Mutations in a nanobody designed against the flagellar protein FliT

Target, FliT from Natronospira: MAAVFEQEWLERLPLPRRALLERVAELQTEIAEAAAGGDWVRTSELERQRAGKLHQLYRNLDSLSGEEGEALAEVTRRLIEEDRALVDRVARERDRLGVELGSLRRGQRAVDAYTRHAEG

Starting nanobody, numbered sequentially along the chain: QVQLVESGGGLVQAGGSLKVSCAASGREYDIPVMAWFRQAPGKEREFVSGITWLGMKLYADSVKGRFTISRDNTKNTVSLQMDSLKPEDTAVYYCAAFTFDDDEQQEQGDYDYWGQGTQVTVSS

Predicted complex (target, then binder):
């Protein structure tokens, strides 16, 4: 969790956003473990939870200061890298079983949209 | 639903100390963030300090080194120990809570629930 995001960026964010990031990181680990174990029911449930937390993380961007917005943008860059690795791993497992990763891809689109907004 | 009740406010001389506490009820556990805000007459409500379930703390620059936040997760209680109080610290102090419940509308940034406040008055 802490190793995924640089401490200097986390320290600039309001505590609710930090709590959401911590939960997302925990969910990413649980998703990877569930997928590796072939537990697709649990994987799908965890993906839904992660998507919900990502949606919360990017609400009310107008309430952030410029400094807070910059910190969120930098954390988001790292989050996109971690998300790509997770999506690739889950997709490879699902290719053997033909299971769709719809909820994870919806979450990624939300992150991408907020990343462009936060950077602009 | 979460209900927040503050206590411990009062009148204190400059340089003195005071402790305010906030108890959360209605939701049994796992309140991710609890925080203190304050509002002085004629000013906007401002963040003072917050603490996560795991103990990560944040302080506004104006109170760093003077205020200490702590929480008791078994009682869902957050406390703010305020030392070296200044007349500028005079305000109504509000307890706030953030939950992962996405069906609530935030009022002050990201926080979903607020107490009614407790008055802290620091005389010179």

All structures and binding effects described here are computed predictions, and none has been measured.

1. The first mutant changes nanobody proline 32 to phenylalanine, phenylalanine 98 to valine, aspartate 101 to serine and aspartate 102 to alanine. Predicted binding is much weaker than for the starting design, which serves as the reference. In its CDR3 loop, Phe98 rests against FliT Pro16 and Leu20, and Asp102 forms a salt bridge with FliT Arg59. The mutant cannot be placed reliably, but shrinking the former and removing the latter's charge may both contribute.

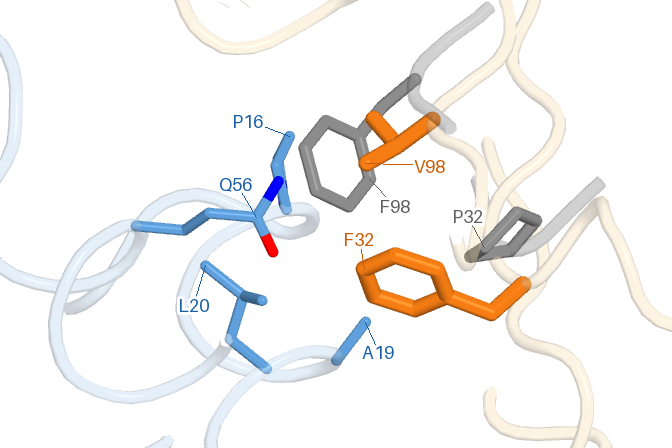
Phenylalanine 98 to valine and proline 32 to phenylalanine near FliT Pro16, Ala19 and Leu20, with old side chains gray, new ones orange and target residues blue. Dashes in these pictures mark polar contacts in a single prediction; a bond that most other predictions lack is treated as absent in the text.

2. Changing methionine 56 to lysine, glycine 109 to asparagine, aspartate 110 to glutamate and tyrosine 111 to methionine is predicted to destabilize the complex greatly. The reference sets Met56 against FliT Leu15 and Arg18, Asp110 against FliT Pro16 and Arg17, and Tyr111 against Pro16. No dependable binding mode emerges; repulsion between Lys56 and Arg18 is one possible cause.

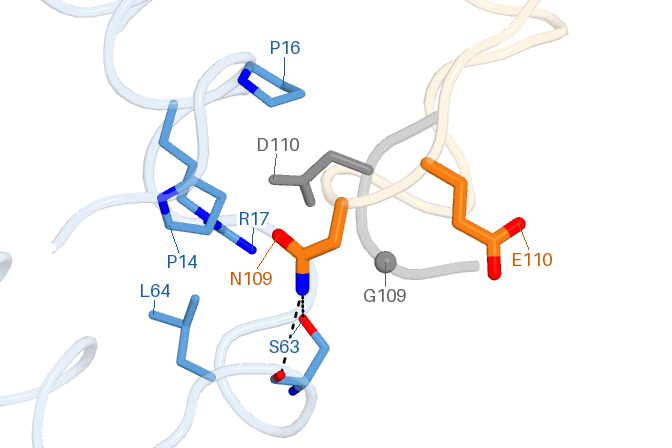
Glycine 109 to asparagine and aspartate 110 to glutamate, with FliT Pro16, Arg17 and Ser63.

3. With glutamate 104 to aspartate and tyrosine 111 to tryptophan, predicted binding is far weaker. Glu104 only grazes FliT Arg59, whereas Tyr111 lies against FliT Pro16. The larger ring may fit poorly there, although the mutant's position is too uncertain to tell.

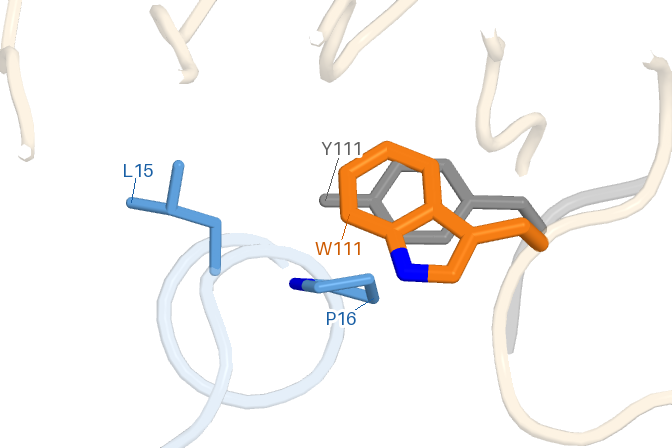
Tyrosine 111 to tryptophan, with FliT Leu15 and Pro16.

4. This mutant combines phenylalanine 98 to leucine, glutamine 106 to tyrosine, aspartate 110 to phenylalanine and tyrosine 111 to aspartate. Predicted binding is weaker. The nanobody shifts: Phe110 covers FliT Pro16 and Leu20, Leu98 keeps only Pro16, and Asp111 disengages. The salt bridge to FliT Arg17 is lost and nanobody Asp30 approaches the like-charged FliT Glu26, costs that may outweigh a new hydrogen bond from Thr52 to FliT Glu22.

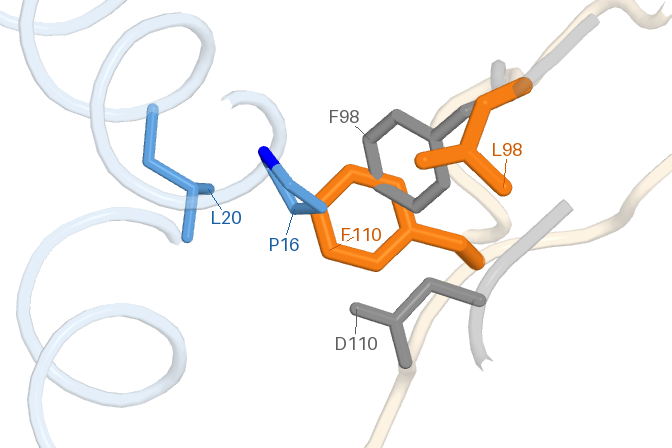
Aspartate 110 to phenylalanine and phenylalanine 98 to leucine near FliT Pro16 and Leu20, with the reference superimposed on the new pose.

5. Methionine 56 to valine, phenylalanine 98 to leucine and aspartate 101 to serine are together predicted to destabilize the complex severely. No trustworthy pose is found. Smaller side chains at 56 and 98 may cover FliT Leu15, Pro16 and Leu20 less well in this setting.

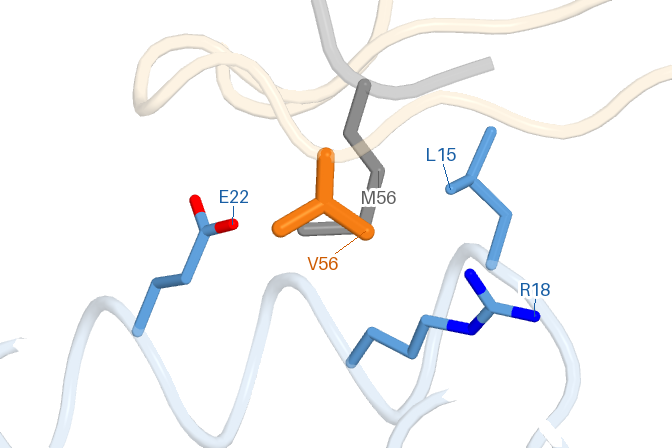
Methionine 56 to valine, with FliT Leu15, Arg18 and Glu22.

6. Leucine 58 to aspartate, phenylalanine 100 to leucine and glutamine 106 to lysine leave predicted binding essentially unchanged. Asp58 retains contact with FliT Leu15 and adds a salt bridge to FliT Arg18, though Met56 leaves Leu15. Phe100 spans FliT Ala19, Leu20, Arg23 and Lys53; Leu100 covers only Leu20 and Arg23, with a backbone hydrogen bond to Lys53. Gains and losses may cancel, and the reference is kept.

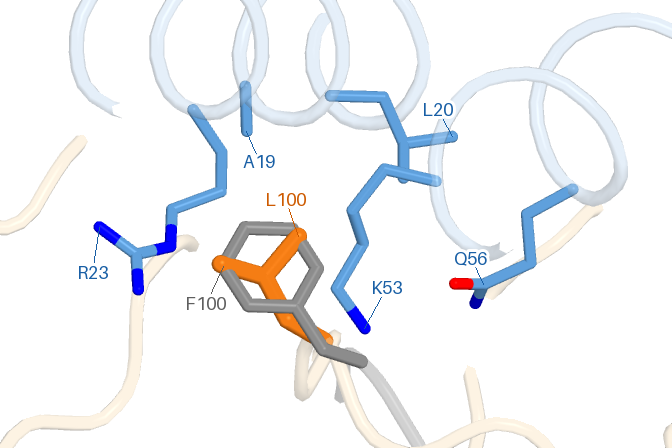
Phenylalanine 100 to leucine, with FliT Ala19, Leu20, Arg23 and Lys53.

7. Phenylalanine 100 to leucine and glutamine 106 to lysine recur, now with leucine 54 to isoleucine and tyrosine 111 to leucine. Predicted binding is much weaker, and the binding mode is unresolved. Comparison with mutant 6 points to the absence of Asp58, the loss of the Tyr111 ring from FliT Pro16, or the change at 54, which skims FliT Glu22.

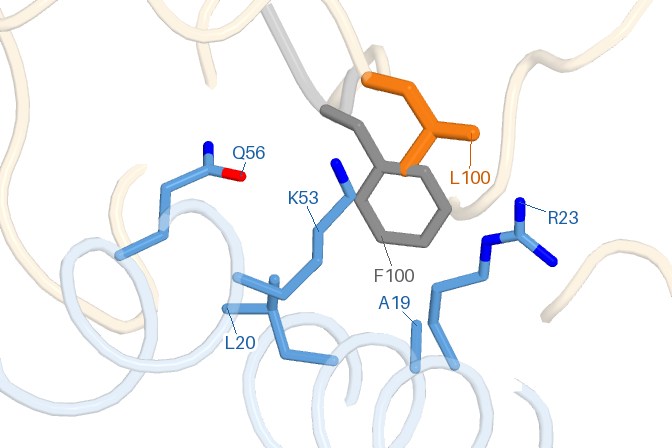
Phenylalanine 100 to leucine near FliT Leu20 and Arg23, with the mutant superimposed on the reference pose.

8. Phenylalanine 98 to tyrosine, threonine 99 to serine, phenylalanine 100 to leucine and tyrosine 111 to leucine are predicted to destabilize the complex markedly. The aromatic residues covering FliT Pro16 and Leu20 all change at once, which plausibly disrupts their fit, but no reliable pose shows how.

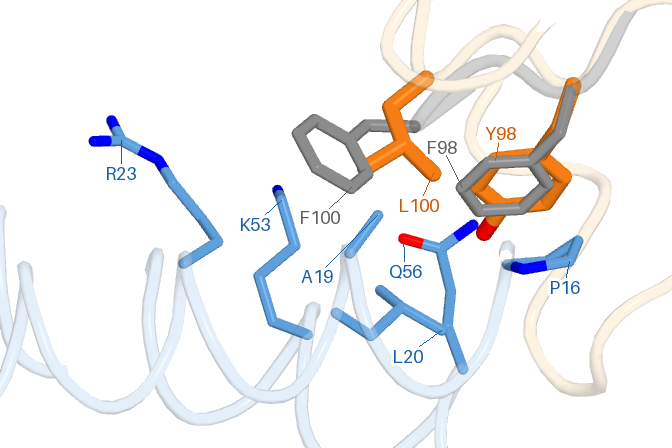
Phenylalanine 100 to leucine and phenylalanine 98 to tyrosine near FliT Pro16, Leu20 and Arg23, superimposed on the reference pose.

9. For phenylalanine 98 to arginine, aspartate 101 to glutamate, aspartate 102 to alanine and tyrosine 111 to asparagine, predicted binding is far weaker. The mutant's placement is uncertain. Polar side chains probably suit the nonpolar FliT Pro16 and Leu20 poorly, and Ala102 cannot pair with FliT Arg59.

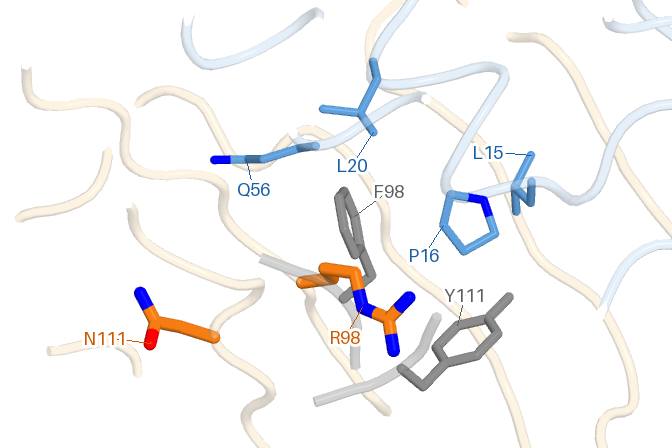
Phenylalanine 98 to arginine and tyrosine 111 to asparagine, with FliT Leu15, Pro16 and Leu20.

10. Leucine 58 to aspartate and glutamate 104 to proline are predicted to stabilize the complex. As in mutant 6, Asp58 stays against FliT Leu15 and forms a salt bridge with FliT Arg18, here with Phe100 intact. Pro104 makes no lasting contact but could stiffen CDR3, so either mutation may contribute. This mutant becomes the reference.

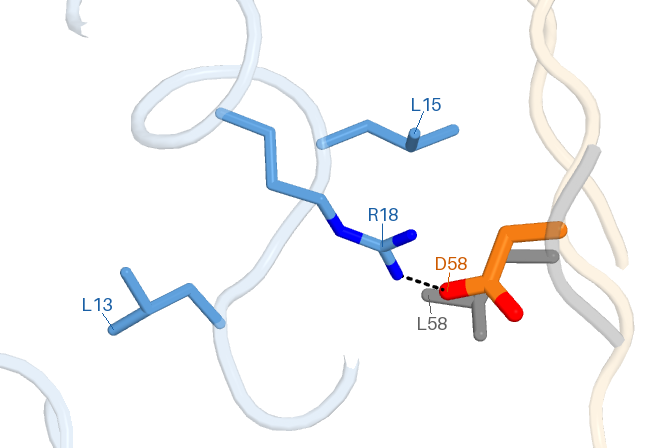
Leucine 58 to aspartate, with FliT Leu15 and Arg18.

11. With proline 32 to alanine, leucine 54 to glycine and glutamine 105 to aspartate, predicted binding is stronger. The contacts do not explain this: position 32 still just brushes FliT Ala19, the others remain unengaged, and Asp102 loses its salt bridge to FliT Arg59. All three mutations pass into the reference.

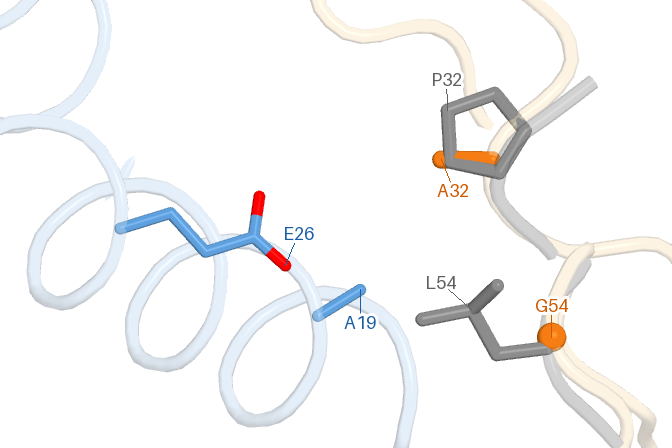
Proline 32 to alanine and leucine 54 to glycine, with FliT Ala19 and Glu26.

12. Valine 33 to isoleucine, methionine 56 to serine, lysine 57 to alanine and glutamine 108 to threonine are predicted to stabilize the complex. The nanobody moves, and the larger Ile33 reaches FliT Ala19 as well as Leu15. In CDR2, Ser56 and, through the backbone, Ala57 hydrogen-bond to FliT Arg18, while Thr52 settles against FliT Leu15 and Ala19 and bonds to Glu22. Thr108 takes over FliT Pro16 and Leu20 from Phe98. These gains appear to outweigh a lost backbone bond between Thr99 and FliT Gln56. This mutant is the new reference.

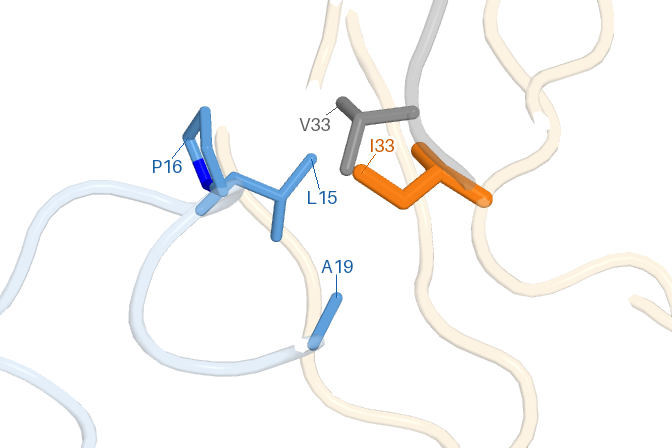
Valine 33 to isoleucine, with FliT Leu15, Pro16 and Ala19.

13. Glycine 50 to asparagine, serine 56 to arginine and tyrosine 111 to glutamate make predicted binding much weaker, with no well-defined pose. Gly50 and Tyr111 lightly touch FliT Leu15. Arginine replaces the serine bonded to FliT Arg18 and, like lysine in mutant 2, may be repelled by it.

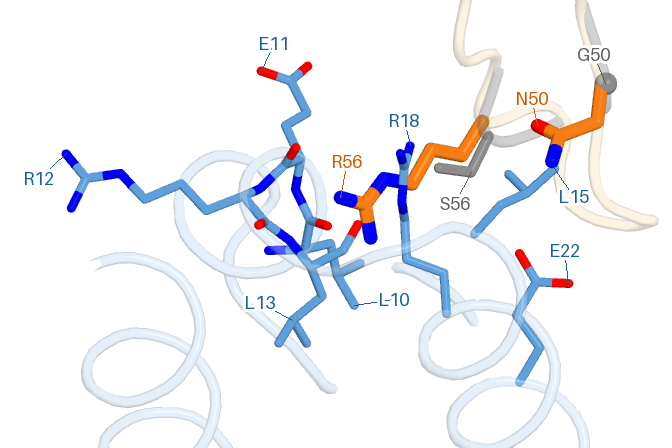
Serine 56 to arginine and glycine 50 to asparagine near FliT Leu15, Arg18 and Glu22, superimposed on the reference pose.

14. Alanine 32 to glycine, serine 56 to glutamate, aspartate 58 to glutamate and phenylalanine 100 to tryptophan are predicted to destabilize the complex substantially. The mutant cannot be positioned with confidence. Glutamate complements FliT Arg18 in charge, so the trouble may be size, either there or where Trp100 would meet FliT Leu20 and Arg23.

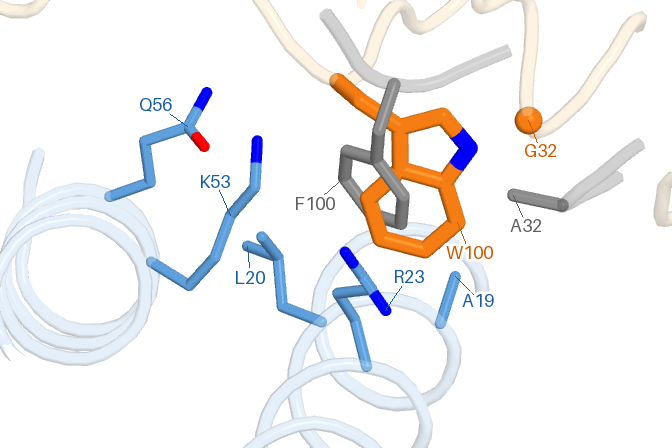
Phenylalanine 100 to tryptophan and alanine 32 to glycine, with FliT Ala19, Leu20, Arg23 and Lys53.

15. Predicted binding for isoleucine 51 to valine, threonine 52 to glutamate, alanine 57 to phenylalanine and aspartate 102 to valine is far weaker. Glu52 puts a negative charge beside FliT Glu22, where threonine made a hydrogen bond. The pose shifts, and positions 56 and 57 lose their bonds to FliT Arg18. Contacts gained by Val102, with FliT Gln56 and Arg59, and by Phe98 apparently cannot compensate.

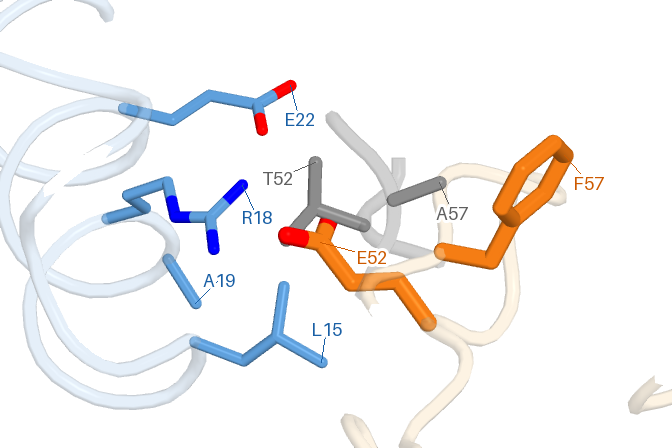
Threonine 52 to glutamate and alanine 57 to phenylalanine, with FliT Leu15, Arg18 and Glu22.

16. Isoleucine 33 to methionine, glycine 55 to asparagine, aspartate 58 to asparagine and aspartate 103 to glycine are predicted to destabilize the complex greatly. No credible pose results. Neutral Asn58 cannot form the salt bridge to FliT Arg18, and Met33 may fit FliT Leu15 and Ala19 less snugly.

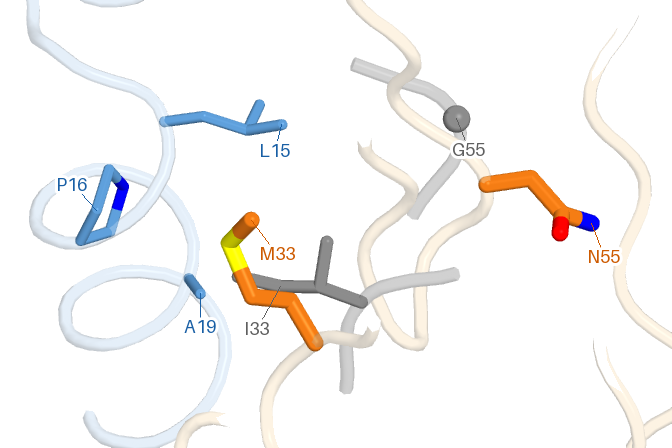
Isoleucine 33 to methionine and glycine 55 to asparagine, with FliT Leu15, Pro16 and Ala19.

17. With phenylalanine 100 to glutamate, proline 104 to glutamine, threonine 108 to methionine and tyrosine 111 to phenylalanine, predicted binding is weaker. Glu100 forms salt bridges with FliT Arg23 and Lys53 but abandons Ala19 and Leu20. Met108 also leaves Leu20, position 104 loses a backbone bond to FliT Gln56, and Gln106 and Glu107 release FliT Arg59. The new charge pairs seem insufficient to offset these losses.

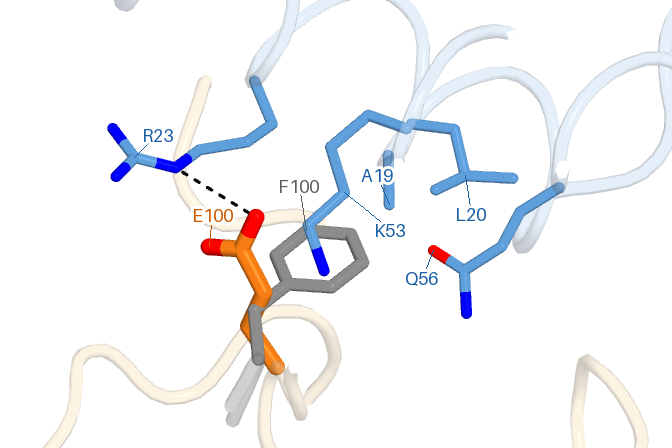
Phenylalanine 100 to glutamate, with FliT Ala19, Leu20, Arg23 and Lys53.

18. Aspartate 101 to serine and glycine 109 to asparagine are predicted to destabilize the complex. Position 101 loses its backbone hydrogen bond to FliT Lys53, position 109 no longer skims FliT Pro16, and Thr108 slips off FliT Leu20. The mutations may act by altering the shape of CDR3.

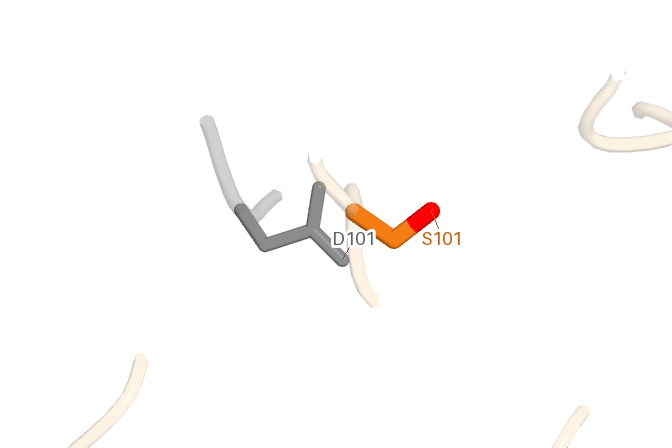
Aspartate 101 to serine, with no FliT residue near enough to be drawn.

The best design is mutant 12, which also carries the mutations of mutants 10 and 11. Its predicted binding is much stronger than that of the starting nanobody, and its modelled interface is moderately confident.

Final nanobody: QVQLVESGGGLVQAGGSLKVSCAASGREYDIAIMAWFRQAPGKEREFVSGITWGGSADYADSVKGRFTISRDNTKNTVSLQMDSLKPEDTAVYYCAAFTFDDDPDQETGDYDYWGQGTQVTVSS

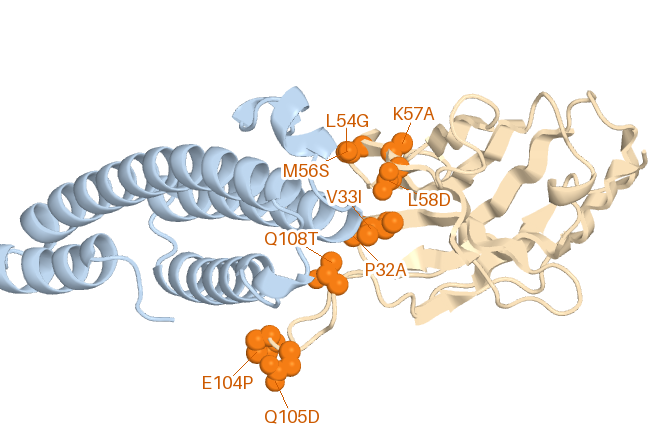
The final complex, with FliT pale blue, the nanobody pale orange and side chains differing from the start as orange spheres.

Although no mutation was tested alone, the predictions favor covering the nonpolar helical face of FliT while satisfying the charges around it. Nanobody Ile33 and Thr52 cover FliT Leu15 and Ala19, Thr108 covers FliT Pro16 and Leu20, and the Phe100 ring extends from Ala19 and Leu20 to FliT Arg23 and Lys53. FliT Arg18 is best met by short polar side chains, aspartate at 58 and serine at 56, with a backbone bond from Ala57. FliT Glu22 suits a neutral hydrogen-bond donor at 52 and a backbone bond from Gly54. CDR3 residues 101, 103, 104 and 106 provide backbone bonds along FliT Lys53, Gln56 and Arg59, and Glu107 pairs with Arg59.

The predictions disfavor mutants with positive charge at 56, negative charge at 52, a neutralized or lengthened Asp58, or less coverage of FliT Leu20. Every mutant replacing Tyr111 also has weaker predicted binding, although that residue's slight contact in the final complex does not explain why.